Biochemist: The target is a putative crossover junction endodeoxyribonuclease from Prokaryotic dsDNA virus sp.

Its sequence is: MSKVLRIDCPVVVLIPRKTKEPKKFRVNLNYTNNAHYLEYNKAKKLFKDMVEQILKDTGQDHIKFTKPVDVTAKLYKQSRRRSDKHNFIAANTKFLYDALTELGVLIDDNDDYVKMEVLHETEVDKDNPRVSYVFTERDEV

The starting minibinder is: DDEDELSEEDYAEAERYLRAIREAVREFRARIASGESSEEAYTRVIKAHNDLKQFLIRLLEARERQ

Structural biologist: Structures and outcomes alike are computed, so each verdict rests on a predicted interface rather than an assay.

Biochemist: Will Ile46Asn let the binder engage the target more strongly?

Structural biologist: No, it is predicted to engage far less strongly. Ile46, on the binder's second helix, rests against the target's Asp8 and Ile54. With asparagine there is no reliable pose, probably because a polar amide makes a poor partner for Ile54. The starting design remains the template, meaning the best so far, on which each candidate is built and against which it is judged.

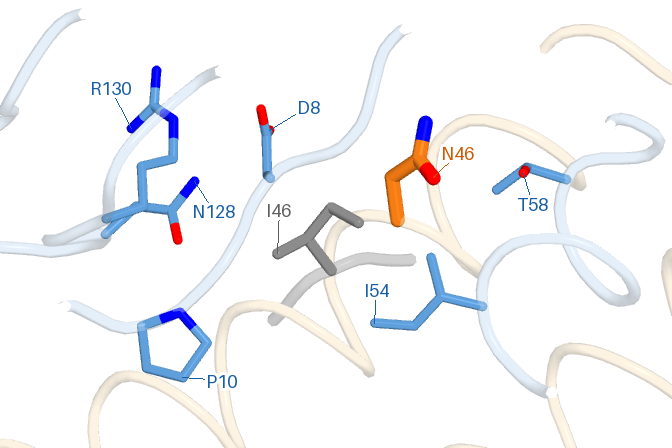
Ile46Asn, with the old side chain gray, the new one orange, and target residues including Asp8 and Ile54 blue. Here and below, any dashes link polar atoms that lie close in one sampled model; the text counts only contacts that most of the models share.

Biochemist: I'm worried Glu39Arg might wreck binding. Should I be?

Structural biologist: Yes, binding is predicted to worsen sharply. The binder's Glu39 forms a salt bridge with the target's Arg6. Arginine would put two positive charges together, which may be why this candidate cannot be placed with confidence.

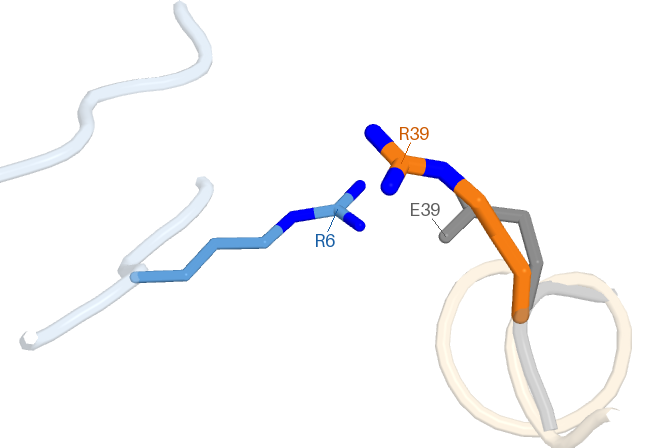
Glu39Arg overlaid on the template's pose, beside target Arg6.

Biochemist: How would Arg63Met change the binder's engagement with the target?

Structural biologist: It greatly weakens predicted engagement, leaving no dependable pose. Arg63, late in the binder's second helix, has no consistent partner on the target, so the contacts don't explain the loss.

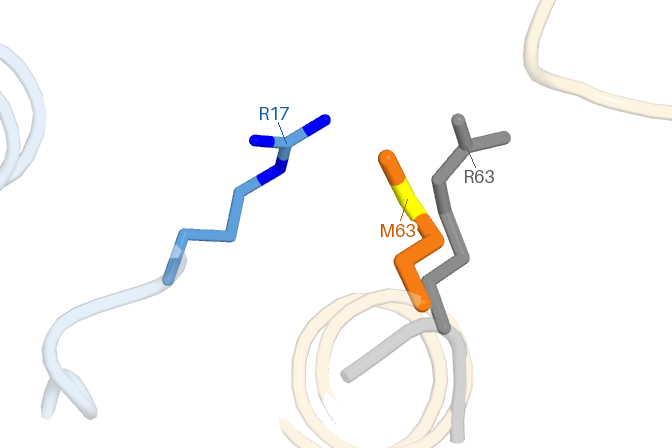
Arg63Met overlaid on the template's pose, with target Arg17.

Biochemist: Will Tyr42Glu give the binder a stronger hold?

Structural biologist: No, the modelled hold is much weaker. The binder's Tyr42 lies against the target's Arg6, Asp8 and Thr58 and hydrogen bonds to the Asp8 backbone. With glutamate, no clear arrangement emerges. Losing the ring and bringing a negative charge near Asp8 plausibly outweigh any attraction to Arg6.

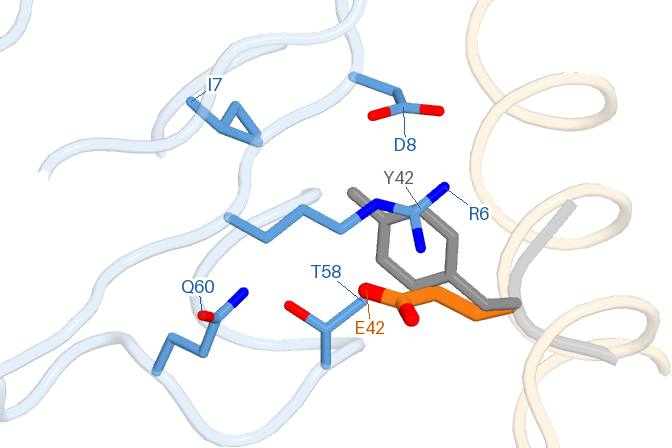
Tyr42Glu overlaid on the template's pose, near target Arg6, Asp8 and Thr58.

Biochemist: Should I worry that Ile46Leu might spoil binding?

Structural biologist: Yes, predicted binding falls steeply, and the pose becomes uncertain. Leucine is about as hydrophobic as isoleucine but branches one carbon farther from the backbone. That suggests the fit against the target's Asp8 and Ile54 depends on shape as well as greasiness.

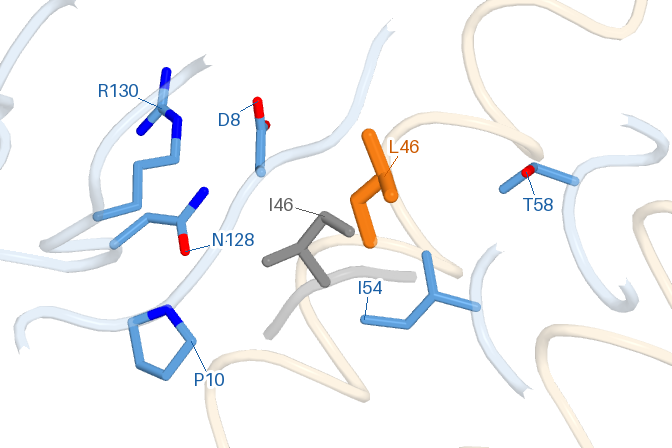
Ile46Leu among target Asp8, Pro10, Ile54 and Thr58.

Biochemist: What would Ile46Val do to engagement?

Structural biologist: It severely weakens computed engagement, with no trustworthy placement. Valine keeps isoleucine's branching but is a carbon shorter, so it may not reach the target's Asp8 and Ile54 as well. Taken with asparagine and leucine, this points to a need for isoleucine's particular size and shape.

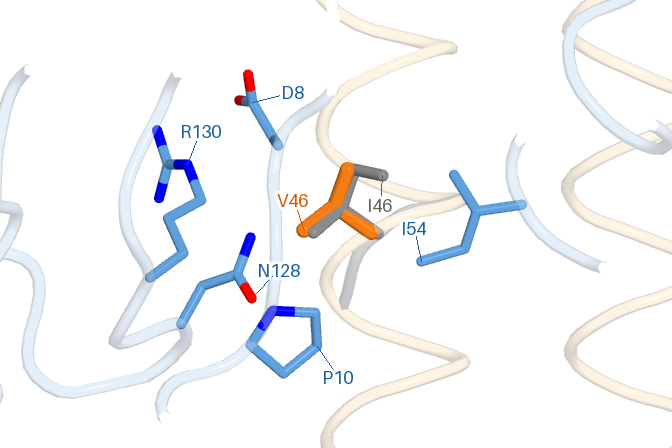
Ile46Val overlaid on the template's pose, near target Asp8, Pro10 and Ile54.

Biochemist: Will Leu56Asp make the binder engage more strongly?

Structural biologist: No, far less strongly in the prediction. The binder's Leu56 has no persistent target contact in the template, and the candidate has no reliable pose, so contacts offer no explanation. Aspartate is a poor helix former and might unsettle the second helix.

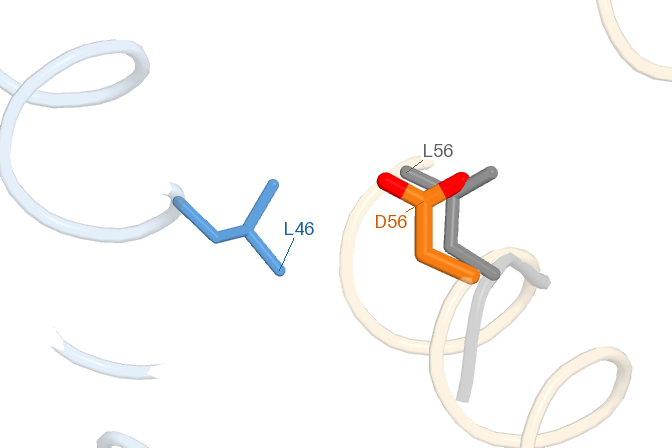
Leu56Asp overlaid on the template's pose, with target Leu46.

Biochemist: I'm concerned Asn50Met could damage binding. Is that justified?

Structural biologist: Yes, binding is expected to be much worse. The binder's Asn50 sits against the target's Pro10 and hydrogen bonds to Asn128 and the backbone of Pro129. Methionine is longer and lacks the amide, so it probably suits that polar loop poorly, and the binder's position becomes unclear. The template is still the starting design.

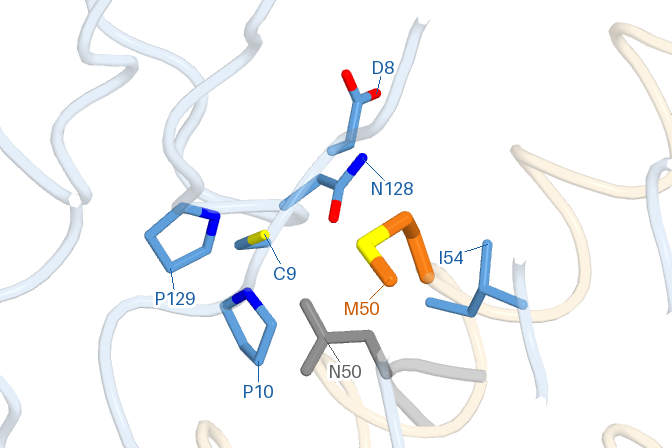
Asn50Met beside target Pro10, Asn128 and Pro129.

Biochemist: How would Glu64Ala alter engagement?

Structural biologist: It strengthens predicted engagement. Glu64, near the end of the binder's second helix, leans on the target's Arg17. With alanine the pose shifts, and this position just grazes the target's Glu39. A small neutral residue may allow an approach that two glutamates would resist. Glu64Ala joins the template.

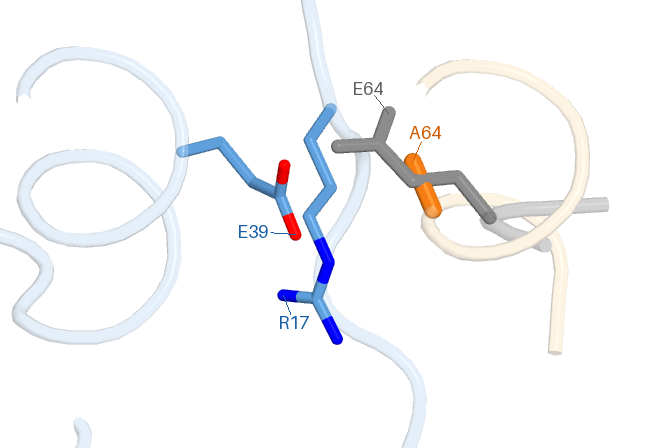
Glu64Ala, with the earlier binder overlaid on the candidate's pose, and target Arg17 and Glu39.

Biochemist: Will Asn50Ile help this template engage more strongly?

Structural biologist: No, it is modelled to engage far less strongly, without a convincing pose. The template's Asn50 still touches the target's Pro10 and bonds to Asn128 and the Pro129 backbone. Like methionine, isoleucine has no polar group to offer, which suggests a hydrophobic replacement is unwelcome here.

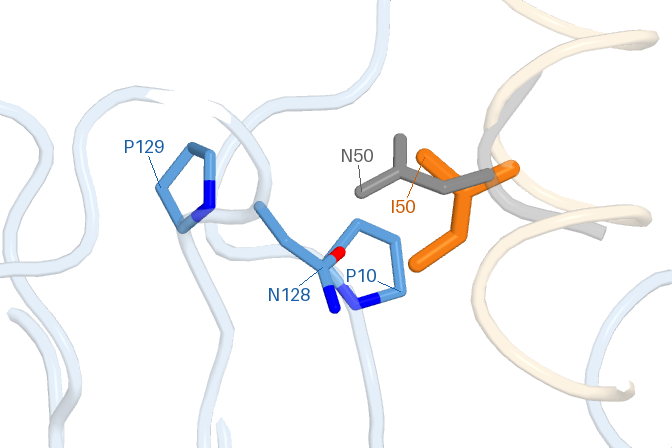
Asn50Ile beside target Pro10, Asn128 and Pro129.

Biochemist: I'm worried Tyr42Phe might undermine binding. Should I be?

Structural biologist: Yes, a large drop in binding is predicted, and the placement is unreliable. Phenylalanine keeps the ring that lies against the target's Arg6, Asp8 and Thr58, but has no hydroxyl for the Asp8 backbone. Since glutamate also fares badly, the position seems to need ring and hydroxyl together.

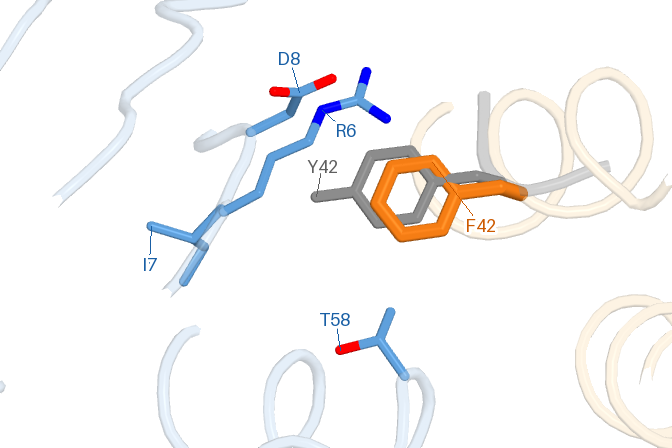
Tyr42Phe with target Arg6, Ile7, Asp8 and Thr58.

Biochemist: How would Arg63Asn affect the binder's engagement?

Structural biologist: It weakens modelled engagement greatly. Neither side chain keeps a contact with the target. The pose shifts, and the binder's Tyr42 even gains a hydrogen bond to the target's Asp8, so the contacts don't account for the result. Given the loss with methionine too, arginine may matter through charge or interactions within the binder.

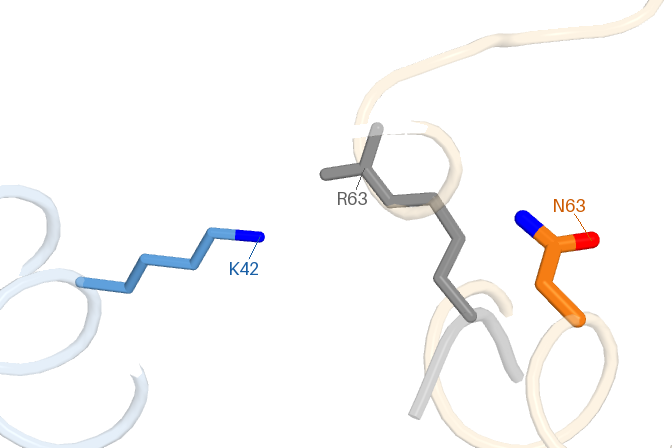
Arg63Asn with target Lys42.

Biochemist: Will Val45Ala tighten the binder's grip?

Structural biologist: No, the predicted grip is far weaker, with no well-defined pose. Val45, on the binder's second helix, only brushes the target's Asp57, which hardly explains so large a loss. Its bulk may help brace the binder's own helices.

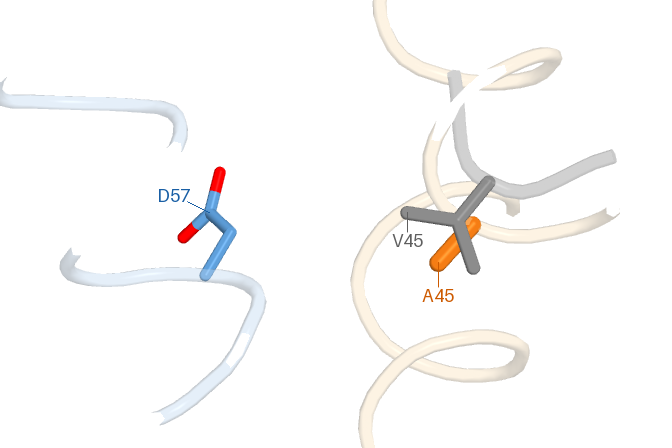
Val45Ala beside target Asp57.

Biochemist: Is there reason to fear that Phe28Met might hurt binding?

Structural biologist: Yes, computed binding is much poorer. Phe28, on the binder's first helix, presses against the target's Thr58, whereas the methionine candidate has no assured placement. A flexible chain probably cannot reproduce the ring's broad, rigid surface. The template still carries only Glu64Ala.

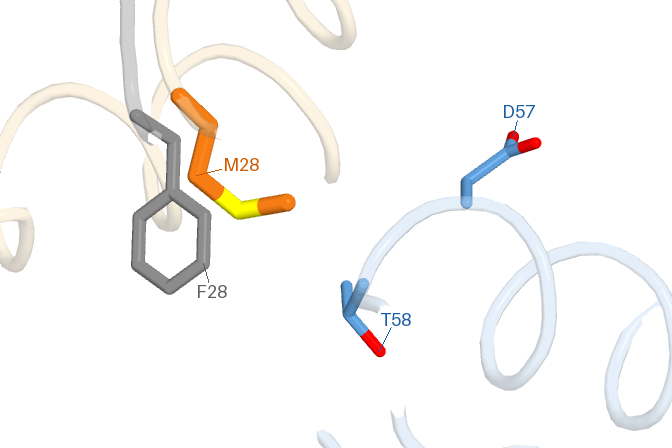
Phe28Met near target Asp57 and Thr58.

Biochemist: How would Lys53Phe change engagement with the target?

Structural biologist: It strengthens predicted engagement greatly. Lys53, on the binder's second helix, hydrogen bonds to the backbone of the target's Val11 and touches Met50. Phenylalanine instead nestles among the target's Pro10, Val12, Leu46, Phe47 and Met50. The pose shifts, and the binder's Asn50 loses its hydrogen bond to the target's Asn128, but filling that hydrophobic patch apparently more than compensates. Lys53Phe joins Glu64Ala in the template.

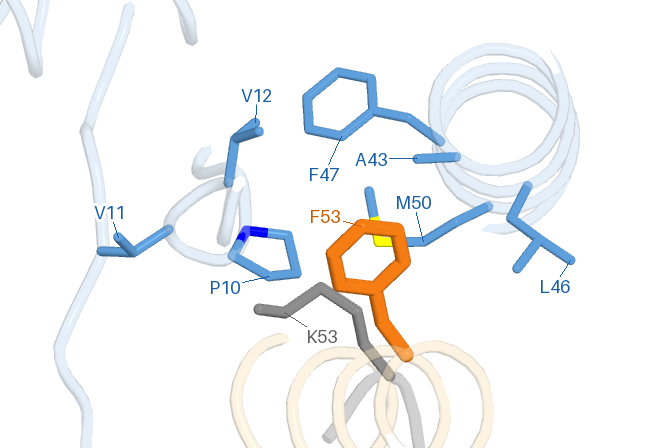
Lys53Phe among target Pro10, Val11, Val12, Leu46, Phe47 and Met50.

Biochemist: Will Ile57Val let the binder engage more strongly?

Structural biologist: No, about as strongly, according to the prediction. Ile57, a turn farther along the binder's helix, rests on the target's Ala43, while valine meets the target's Leu29, His36 and Leu38. One set of packing contacts seems to substitute for another. The template keeps isoleucine.

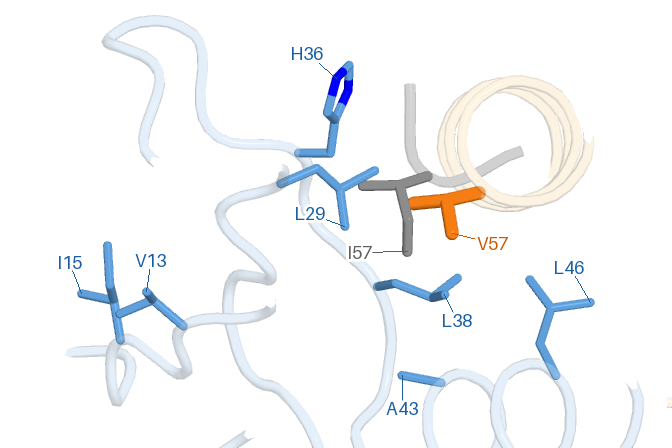
Ile57Val with target Leu29, His36, Leu38 and Ala43.

Biochemist: I'm worried Glu3Met might wreck binding. Should I be?

Structural biologist: No, it is predicted to enhance it. Position 3 lies in the binder's opening loop, and neither residue there makes a lasting target contact, so the contacts leave the gain unexplained. Removing a charge from a very acidic stretch might help, but that is conjecture. Glu3Met enters the template.

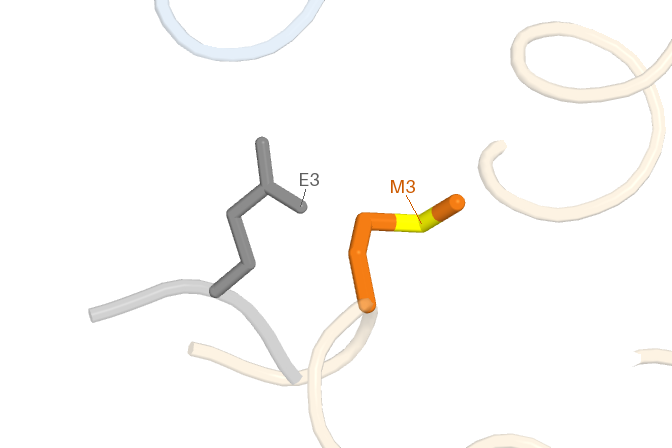
Glu3Met, with the earlier binder overlaid on the candidate's pose and no target residue close enough to draw.

Biochemist: Which design comes out best overall?

Structural biologist: The one carrying Glu3Met, Lys53Phe and Glu64Ala. It is predicted to bind far better than the starting design, and its interface is modelled with confidence.

Its sequence is: DDMDELSEEDYAEAERYLRAIREAVREFRARIASGESSEEAYTRVIKAHNDLFQFLIRLLEARARQ

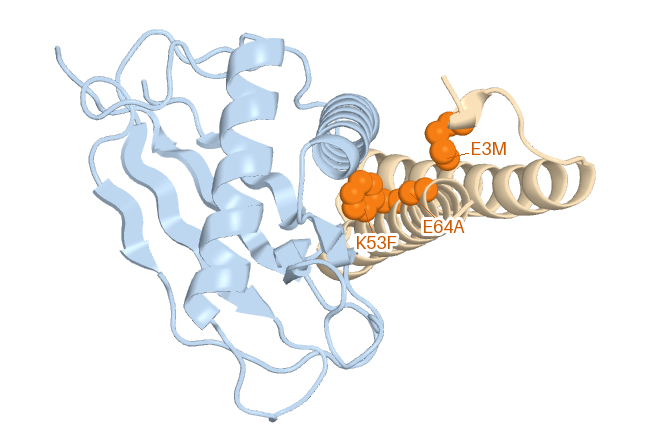
The final complex, with the target pale blue, the binder pale orange, and the side chains from Glu3Met, Lys53Phe and Glu64Ala as orange spheres.

Biochemist: So what does this target want from a binder?

Structural biologist: The predictions favor a second helix whose early part is closely matched to the target. That means an acid at binder position 39 for the target's Arg6, tyrosine at 42 for packing and a bond to the Asp8 backbone, isoleucine at 46 against Asp8 and Ile54, and a compact polar asparagine at 50 beside Pro10. From the first helix, Phe28 supplies a ring for the target's Thr58. The binder's Val25 and His49 both meet the target's Asp57, though no edit tests them.

Farther along, they favor nonpolar side chains: phenylalanine at 53 for the target's Pro10, Leu46, Phe47 and Met50, isoleucine or valine at 57, and alanine at 64 next to the target's Glu39. In the final model, the binder's Leu56 also covers the target's Leu46, its Leu60 lies against the target's Glu39, Lys42 and Ala43, and its Asp2 forms a salt bridge with Lys42.

They disfavor reversing the charge at binder position 39, hydrophobic replacements at 50, aspartate at 56, and even mild substitutions at 28, 42 and 46. They also favor keeping the binder's Val45 and Arg63, which seem to matter despite having little or no contact with the target.